# Swapping side chains in a minibinder for the ribonuclease P protein component

The target is the ribonuclease P protein component from Crocinitomicaceae.

Target sequence: MNESFGKEYKLCSKKVMATVFEEGKTEKVYPFLLRYLAVDLRTNTRFQIVISVPKRKFKKAVDRNRIKRLIREAVRKKKYIIEEAITEEESQLALFLIYTSSQEESYQKIIDKIEALFLRLVENRA

Starting binder sequence: DIVERFAAALSAGYSPEQQETLLKRFRKQIKAFREDGVSEESIEAFVDFKTEFYRSYPEKYGQ

Computed backbone of the complex, before any changes:
């Protein structure tokens, strides 16, 4: 299984982000809210993702960065769920992943919930 | 109040017409979240990011 998770997966387009905010669909598995949209990406990855941890709940950048790193690792390990479900004939996905808890959750909880979230995503997007 | 927080983010970078359009869409979006069973905690986090996004990059998006 490919666990590479480089810059090709990073959603950087502010315009695409805005469109996902306004027009995307939603999946939810606490502590995550996922907005997603079928798009034509310029990379050959099945998706691009932005991972967000709110500043209002986590005032220190070091805390936000640590949470974001845990989430990135979980996504790296579980992205095969998306990549095996979405064929090259289908539109790619833009994903906006929002951490909604006010507490720093354990990595084990984070990775279990990312798996559940991705399973719901692939099941409900079709 | 999440509506007031989002409205405040728009006040510096958007015309009154743009603000009205964005606020109308925002209210509709929040209503849809609640109907879909999205928790208030998750709505709050979404609003935090949307507010920050629009405050930071109004001219790139505000069309």
């Amino acid at each position: 299984m490919n666990e590479s998770f480089g810059k090709e997966y990073k959603l950087c387009s502010k315009k695409v982000m805005a469109t996902v905010f306004e027009e995307g669909k939603t999946e939810k598995v606490y502590p995550f809210l996922l907005r997603y949209l079928a798009v034509d990406l310029r990379t050959n990855t099945r998706f691009q993702i932005v991972i967000s941890v709110p500043k209002r709940k986590f005032k220190k950048a070091v805390d936000r960065n640590r949470i974001k790193r845990l989430i990135r690792e979980a996504v790296r390990k579980k992205k095969y769920i998306i990549e095996e479900a979405i064929t090259e004939e289908e539109s790619q996905l833009a994903l906006f992943l929002i951490y909604t808890s006010s507490q720093e959750e354990s990595y084990q909880k984070i990775i279990d919930k990312i798996e559940a979230l991705f399973l719901r995503l692939v099941e409900n997007r079709a | 109040d999440i509506v007031e927080r989002f409205a405040a983010a728009l006040s510096a970078g958007y015309s009154p017409e743009q603000q009205e359009t964005l606020l109308k869409r925002f209210r509709k979006q929040i209503k849809a979240f609640r109907e879909d069973g999205v928790s208030e905690e998750s709505i709050e986090a979404f609003v935090d990011f949307k507010t920050e996004f629009y405050r930071s990059y109004p001219e790139k998006y505000g069309q």

All structures and binding outcomes here are computed predictions, and none has been tested by experiment.

## Step 1: Arg5→Met

What's the verdict on Arg5→Met, in the binder's first helix?

Result: Unfavourable, with weaker predicted binding. Arg5 lies near the target's Arg56, so removing its like charge might seem helpful. Yet the variant cannot be placed reliably on the target, and the contacts offer no explanation. The starting sequence remains the working design.

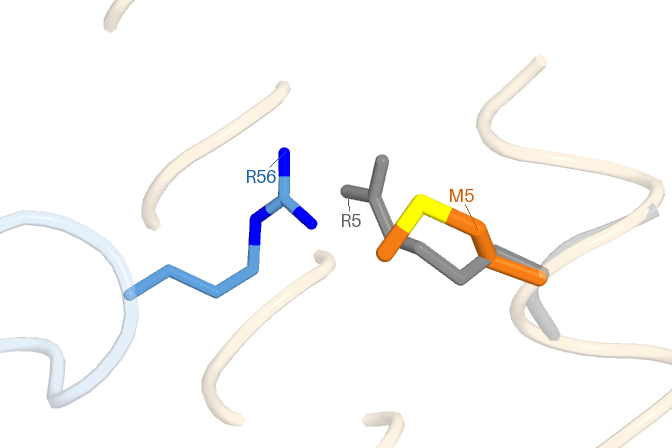
Arg5→Met overlaid on the earlier pose near target Arg56, with the old side chain gray, the new one orange and the target blue. The close-ups each come from a single predicted structure, whose polar contacts are dashed; the text follows the consensus of the predictions, so the two can differ.

## Step 2: Tyr57→Asn and Tyr61→Val

With Tyr57→Asn and Tyr61→Val in the binder's tail, is binding tightened or loosened?

Result: Greatly loosened, by the look of the prediction. Tyr57 rests against target Lys14 and Tyr61 against target Ala18, while the variant has no dependable pose. The smaller side chains probably cover this target helix poorly, though neither swap can be blamed alone.

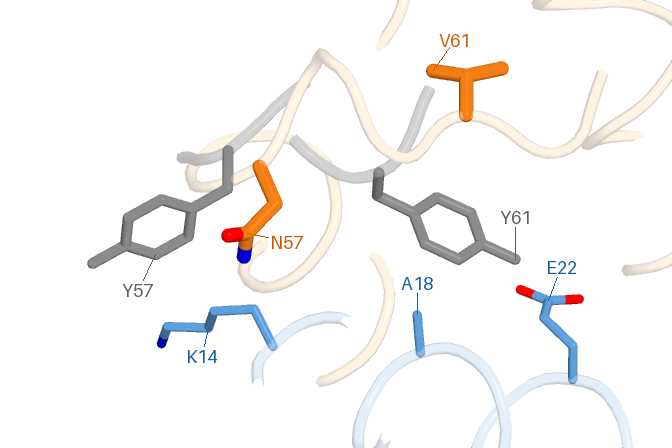
Tyr57→Asn and Tyr61→Val overlaid on the earlier pose, with target Lys14, Ala18 and Glu22.

## Step 3: Glu52→Ser and Tyr54→Arg

Is the variant with Glu52→Ser and Tyr54→Arg, in helix 3, a stronger or weaker binder than the working design?

Result: Far weaker, as modelled. Glu52 only grazes target Lys55, but Tyr54 hydrogen-bonds to target Glu22. The variant's placement is uncertain. Losing that bond may hurt, as may adding positive charge against a largely basic surface.

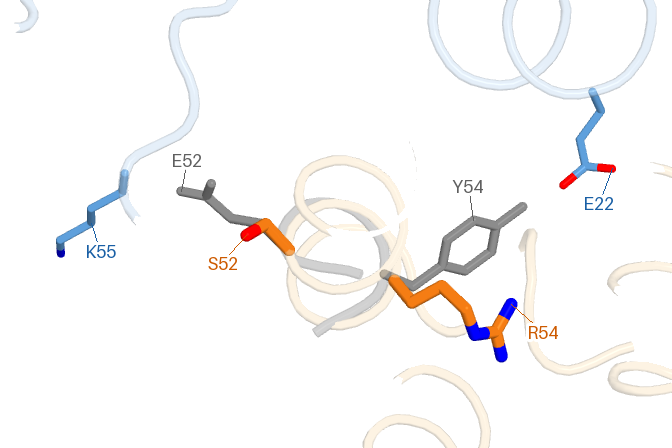
Glu52→Ser and Tyr54→Arg, with target Glu22 and Lys55.

## Step 4: Ser42→Lys and Glu44→Trp

What's the verdict on Ser42→Lys and Glu44→Trp, early in helix 3?

Result: Very unfavourable, with much weaker predicted binding. Ser42 hydrogen-bonds to target Thr100, and Glu44 forms a salt bridge with target Arg56. No convincing pose emerges for the variant, which again becomes more positive and plausibly suits the basic target less well.

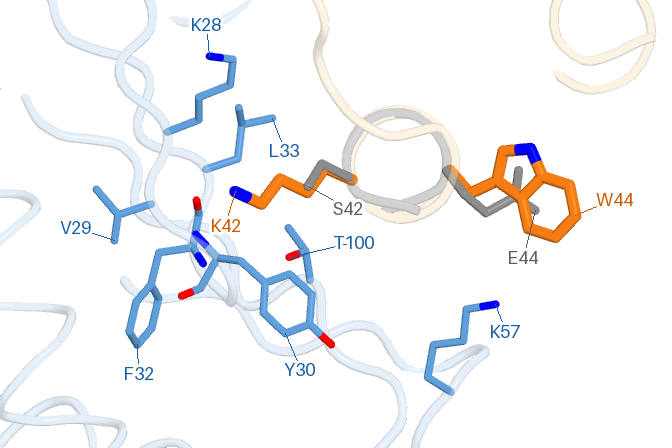
Ser42→Lys and Glu44→Trp overlaid on the earlier pose, with target Lys28, Tyr30, Lys57 and Thr100.

## Step 5: Glu44→Asp and Gly62→Leu

With Glu44→Asp in helix 3 and Gly62→Leu in the tail, is binding tightened or loosened?

Result: Tightened, going by the model. Glu44 pairs only with target Arg56, whereas the shorter aspartate also engages target Lys57. Leu62 leans on target Lys14, where glycine has no lasting contact. Either gain could outweigh the packing lost elsewhere, including binder Tyr61 on target Ala18. Both swaps enter the working design.

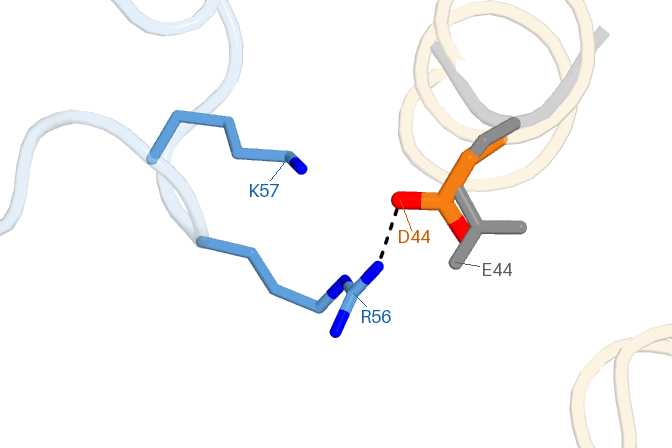
Glu44→Asp, with target Arg56 and Lys57.

## Step 6: Phe49→Ala

Does Phe49→Ala, midway along helix 3, make a stronger or weaker binder than the working design?

Result: Far stronger, in the prediction. Phe49 presses against target Ser52, Val53, Pro54 and Ile98, and alanine keeps only the last contact. However, binder Asp48 now meets target Pro54, and binder Glu52 hydrogen-bonds to the backbone of target Lys55. The ring may act as a wedge whose removal lets the helix settle. Ala49 is kept.

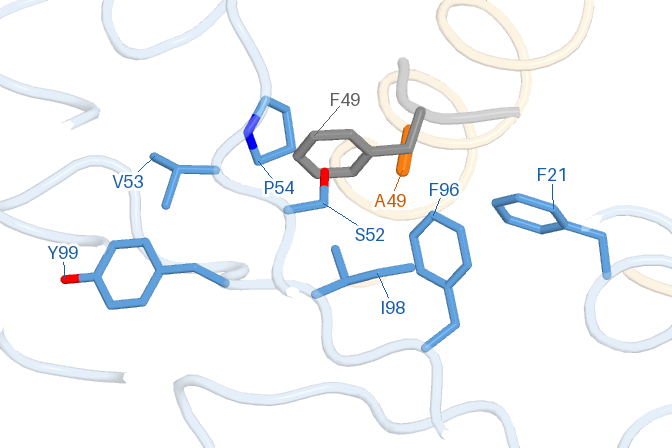
Phe49→Ala, with target Ser52, Val53, Pro54 and Ile98.

## Step 7: Glu52→Trp and Tyr54→Phe

What's the verdict on Glu52→Trp and Tyr54→Phe, late in helix 3?

Result: Unfavourable, with weaker computed binding. Trp52 gives up the backbone hydrogen bond to target Lys55 and hardly reaches that residue. Phe54 touches target Phe21 and Glu22 but lacks the hydroxyl that bonds to Glu22. Nonpolar contact seems a poor substitute for this pair of bonds.

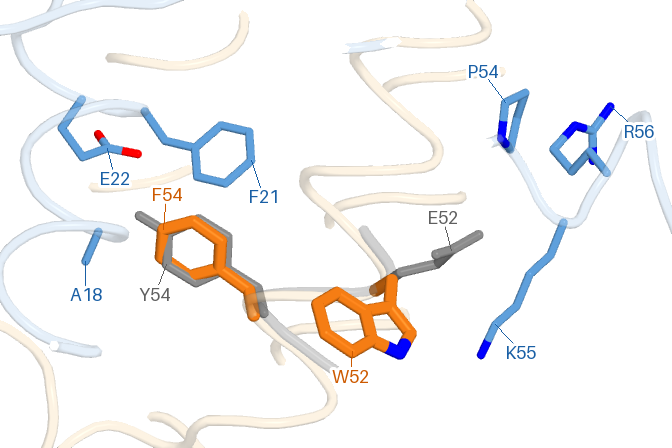
Glu52→Trp and Tyr54→Phe, with target Phe21, Glu22, Pro54 and Lys55.

## Step 8: Asp44→Gln and Lys50→His

With Asp44→Gln and Lys50→His in helix 3, is binding tightened or loosened?

Result: Sharply loosened, as modelled. Gln44 still touches target Arg56, and His50 target Phe21. Gone are the salt bridges from Asp44 to target Arg56 and Lys57, and from Lys50 to target Glu22. Losing charge pairing at both sites together is the likely cost.

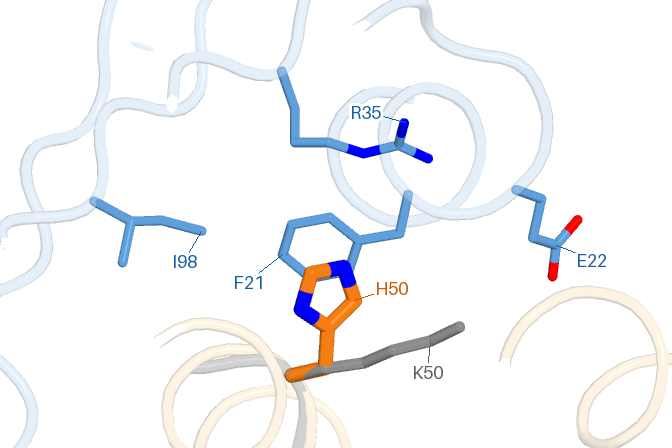
Lys50→His, with target Phe21 and Glu22.

## Step 9: Arg25→Asn and Lys28→Arg

Is the variant with Arg25→Asn and Lys28→Arg, in helix 2, a stronger or weaker binder than the working design?

Result: Stronger, by prediction. Arg25 merely brushes target Glu22, whereas asparagine's short amide hydrogen-bonds to both its backbone and side chain. Binder Arg28 adds a glancing contact with the same residue. The new bonds are the likelier cause, though the swaps are not tested separately. Both are carried forward.

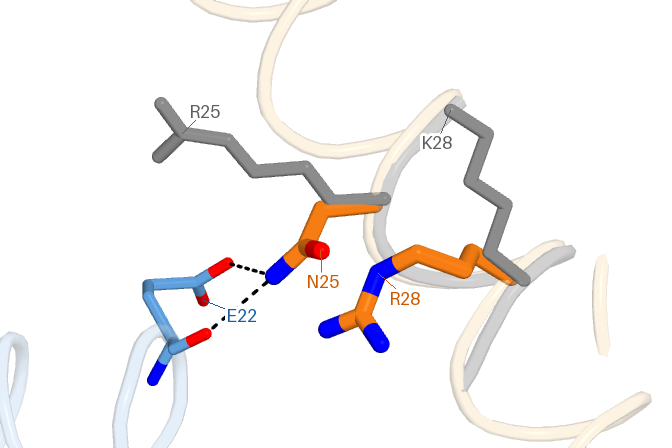
Arg25→Asn and Lys28→Arg, with target Glu22.

## Step 10: Asn25→Arg and Asp48→Glu

What's the verdict on Asn25→Arg in helix 2 with Asp48→Glu in helix 3?

Result: Unfavourable, with binding expected to weaken. Restoring Arg25 forfeits asparagine's two bonds to target Glu22. The longer Glu48 trades salt bridges with target Arg56 and Lys57 for backbone hydrogen bonds to target Lys55 and Arg56. Either change could be responsible.

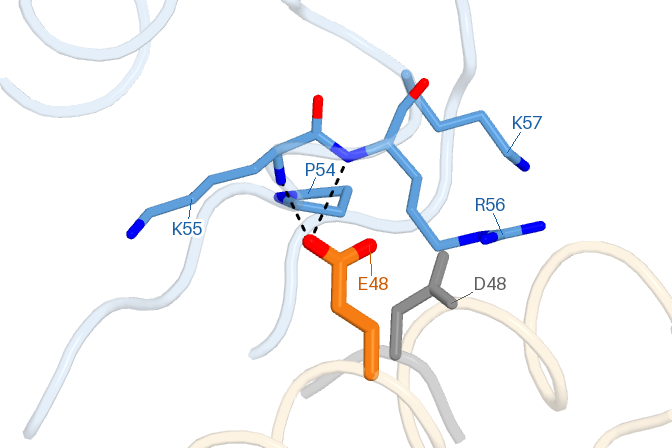
Asp48→Glu, with target Pro54, Lys55, Arg56 and Lys57.

## Step 11: Ser11→Lys and Ser42→Glu

With Ser11→Lys in helix 1 and Ser42→Glu in helix 3, is binding tightened or loosened?

Result: Seemingly neither, in the model. Position 11 makes no persistent target contact either way. Glu42 keeps serine's contact with target Thr100 and adds a salt bridge to target Lys28. It also touches target Tyr30, which binder Glu41 releases. Neither swap is kept.

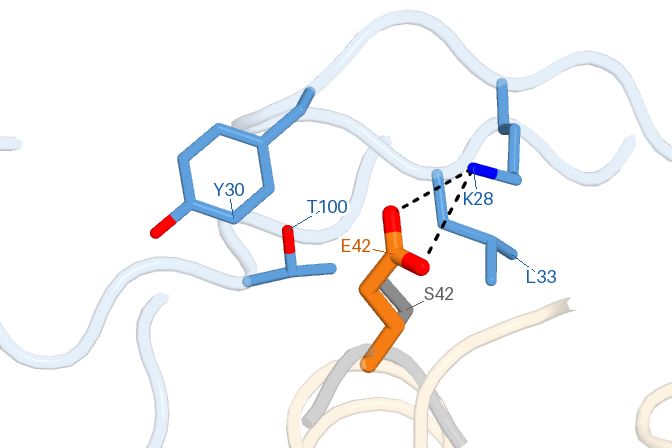
Ser42→Glu, with target Lys28, Tyr30 and Thr100.

## Step 12: Phe46→Tyr

Does Phe46→Tyr, in helix 3, make a stronger or weaker binder than the working design?

Result: Neither, with predicted binding about on par. Both rings lie against target Phe21 and Arg35, though tyrosine loses target Leu33. The site appears to tolerate a hydroxyl without rewarding it, and Phe46 stays.

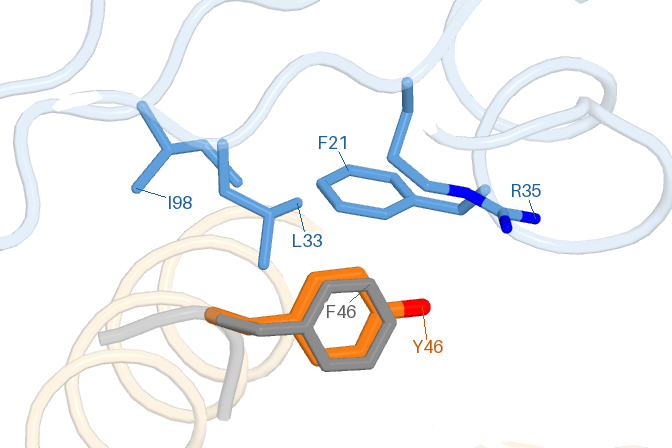
Phe46→Tyr, with target Phe21, Leu33 and Arg35.

## Step 13: Ser42→Glu and Phe46→Tyr

What's the verdict on combining Ser42→Glu and Phe46→Tyr?

Result: Neutral, with computed binding about unchanged. Glu42 again pairs with target Lys28, and Tyr46 again loses target Leu33. The swaps show no sign of reinforcing each other and are set aside.

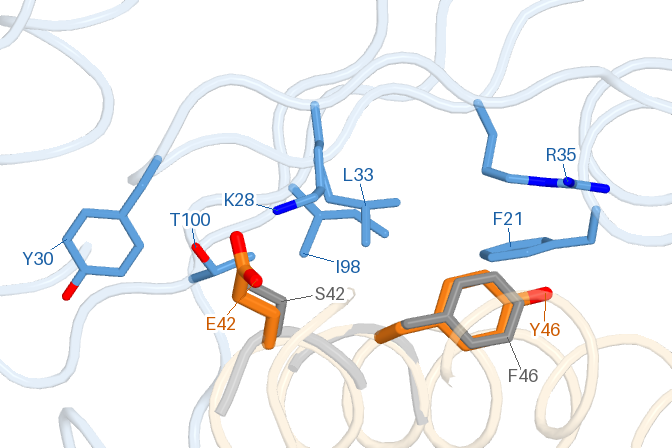
Ser42→Glu and Phe46→Tyr, with target Phe21, Lys28, Leu33 and Arg35.

## Step 14: Ser42→Glu

With Ser42→Glu alone, is binding tightened or loosened?

Result: Seemingly neither, by prediction. The bridge to target Lys28 forms, but binder Asp48 loses its bridge to target Lys57, and binder Glu41 leaves target Tyr30. Gains and losses may simply cancel. Ser42 stays.

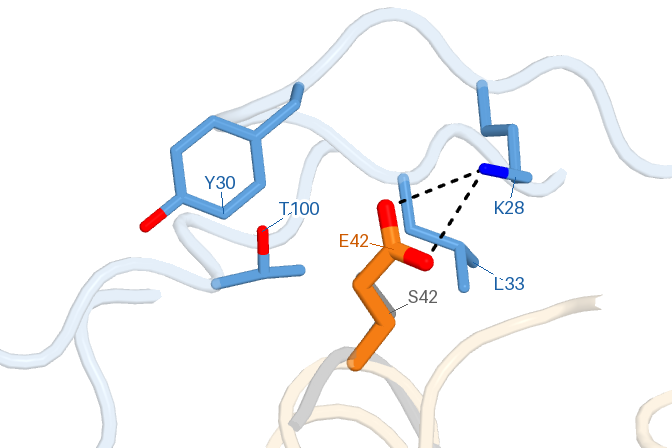
Ser42→Glu, with target Lys28, Tyr30, Leu33 and Thr100.

## Step 15: Ala49→Arg

Is the Ala49→Arg variant a stronger or weaker binder than the working design?

Result: Far weaker, as computed. Arginine exchanges alanine's contact with target Ile98 for target Phe21, Ser52 and Phe96. Nearby, binder Asp48 loses target Lys57 and binder Glu52 loses target Pro54. Neutral variants share those two losses, so bulk, perhaps with positive charge, is the likelier problem.

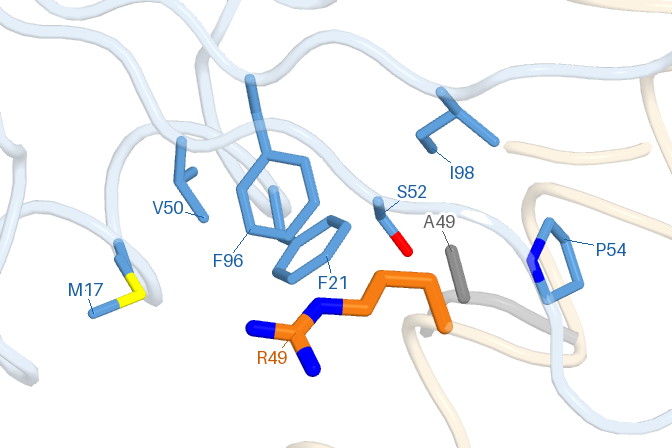
Ala49→Arg, with target Phe21, Ser52, Phe96 and Ile98.

## Step 16: Arg5→Phe and Ala49→Tyr

What's the verdict on Arg5→Phe in helix 1 with Ala49→Tyr in helix 3?

Result: Very unfavourable, with much weaker modelled binding. Phe5 removes the like charge near target Arg56 but finds no stable partner. Tyr49 leaves target Ile98 for target Phe21, Ser52 and Phe96. Crowding at position 49 again fits, although Phe5 may contribute.

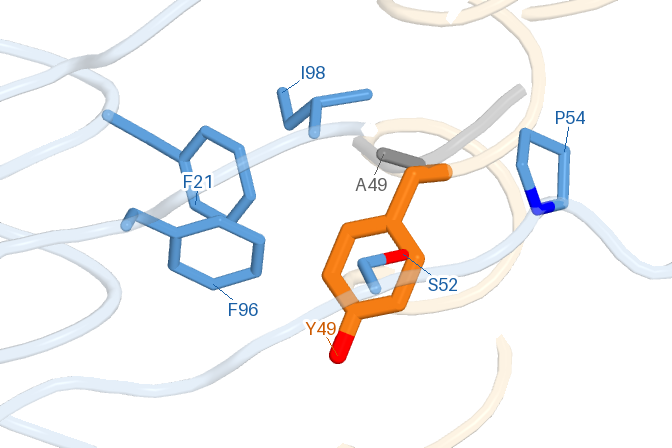
Ala49→Tyr, with target Phe21, Ser52, Phe96 and Ile98.

## Step 17: Asp44→Tyr and Leu62→Phe

With Asp44→Tyr in helix 3 and Leu62→Phe in the tail, is binding tightened or loosened?

Result: Seemingly neither, as modelled. Tyr44 abandons the salt bridges to target Arg56 and Lys57. Phe62 keeps target Lys14 and exchanges target Ala18 for Lys15. Either the new ring compensates, or those bridges matter less than they appear to. Neither swap is adopted.

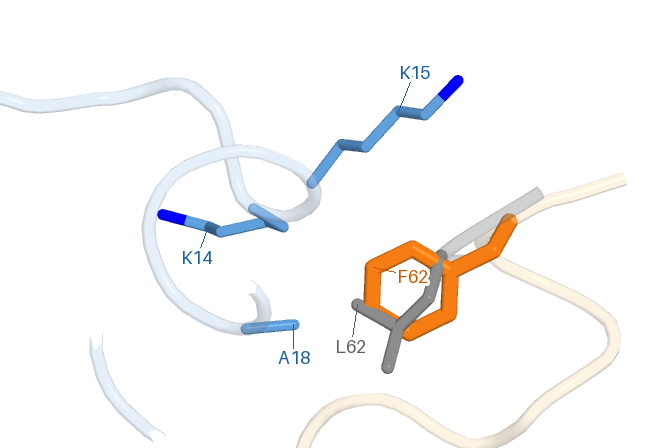
Leu62→Phe, with target Lys14, Lys15 and Ala18.

## What does this target want from a binder?

The best design carries Arg25→Asn, Lys28→Arg, Glu44→Asp, Phe49→Ala and Gly62→Leu. It has a confidently modelled interface and is predicted to bind far better than the start.

Final sequence: DIVERFAAALSAGYSPEQQETLLKNFRRQIKAFREDGVSEESIDAFVDAKTEFYRSYPEKYLQ

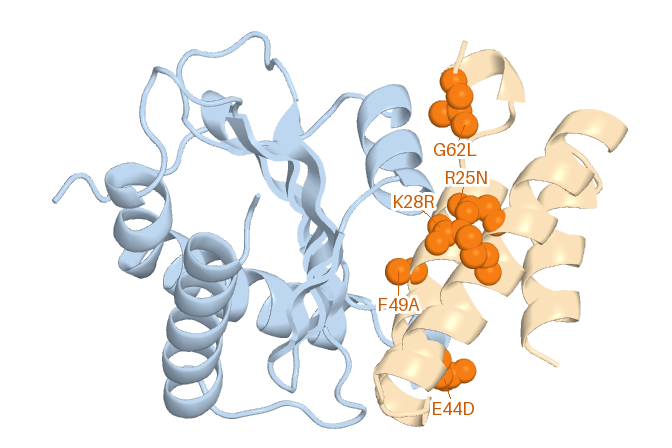
The final complex, with the target pale blue, the binder pale orange and the changed side chains as orange spheres.

Helix 3 carries most of the interface, and the predictions most clearly favour a small side chain at binder position 49, where alanine far outdoes phenylalanine and arginine. On either side, binder positions 46 and 53 set aromatic rings against target Phe21. Phenylalanine or tyrosine serves at 46, while Phe53 is never varied.

Around this centre, the favoured designs place acids at 44, 48 and 52, facing target Lys55, Arg56 and Lys57, though the acid at 44 may be replaceable. They surround target Glu22 with binder Asn25, Lys50 and Tyr54, and cover target Lys14 with binder Tyr57 and a large nonpolar residue at 62. These preferences come from paired swaps and are less certain.

The predictions argue against bulk at 49, methionine in place of Arg5, shrinking both tail tyrosines, and making helix 3 more positive. Extra contacts, such as a salt bridge from position 42, do not by themselves improve predicted binding.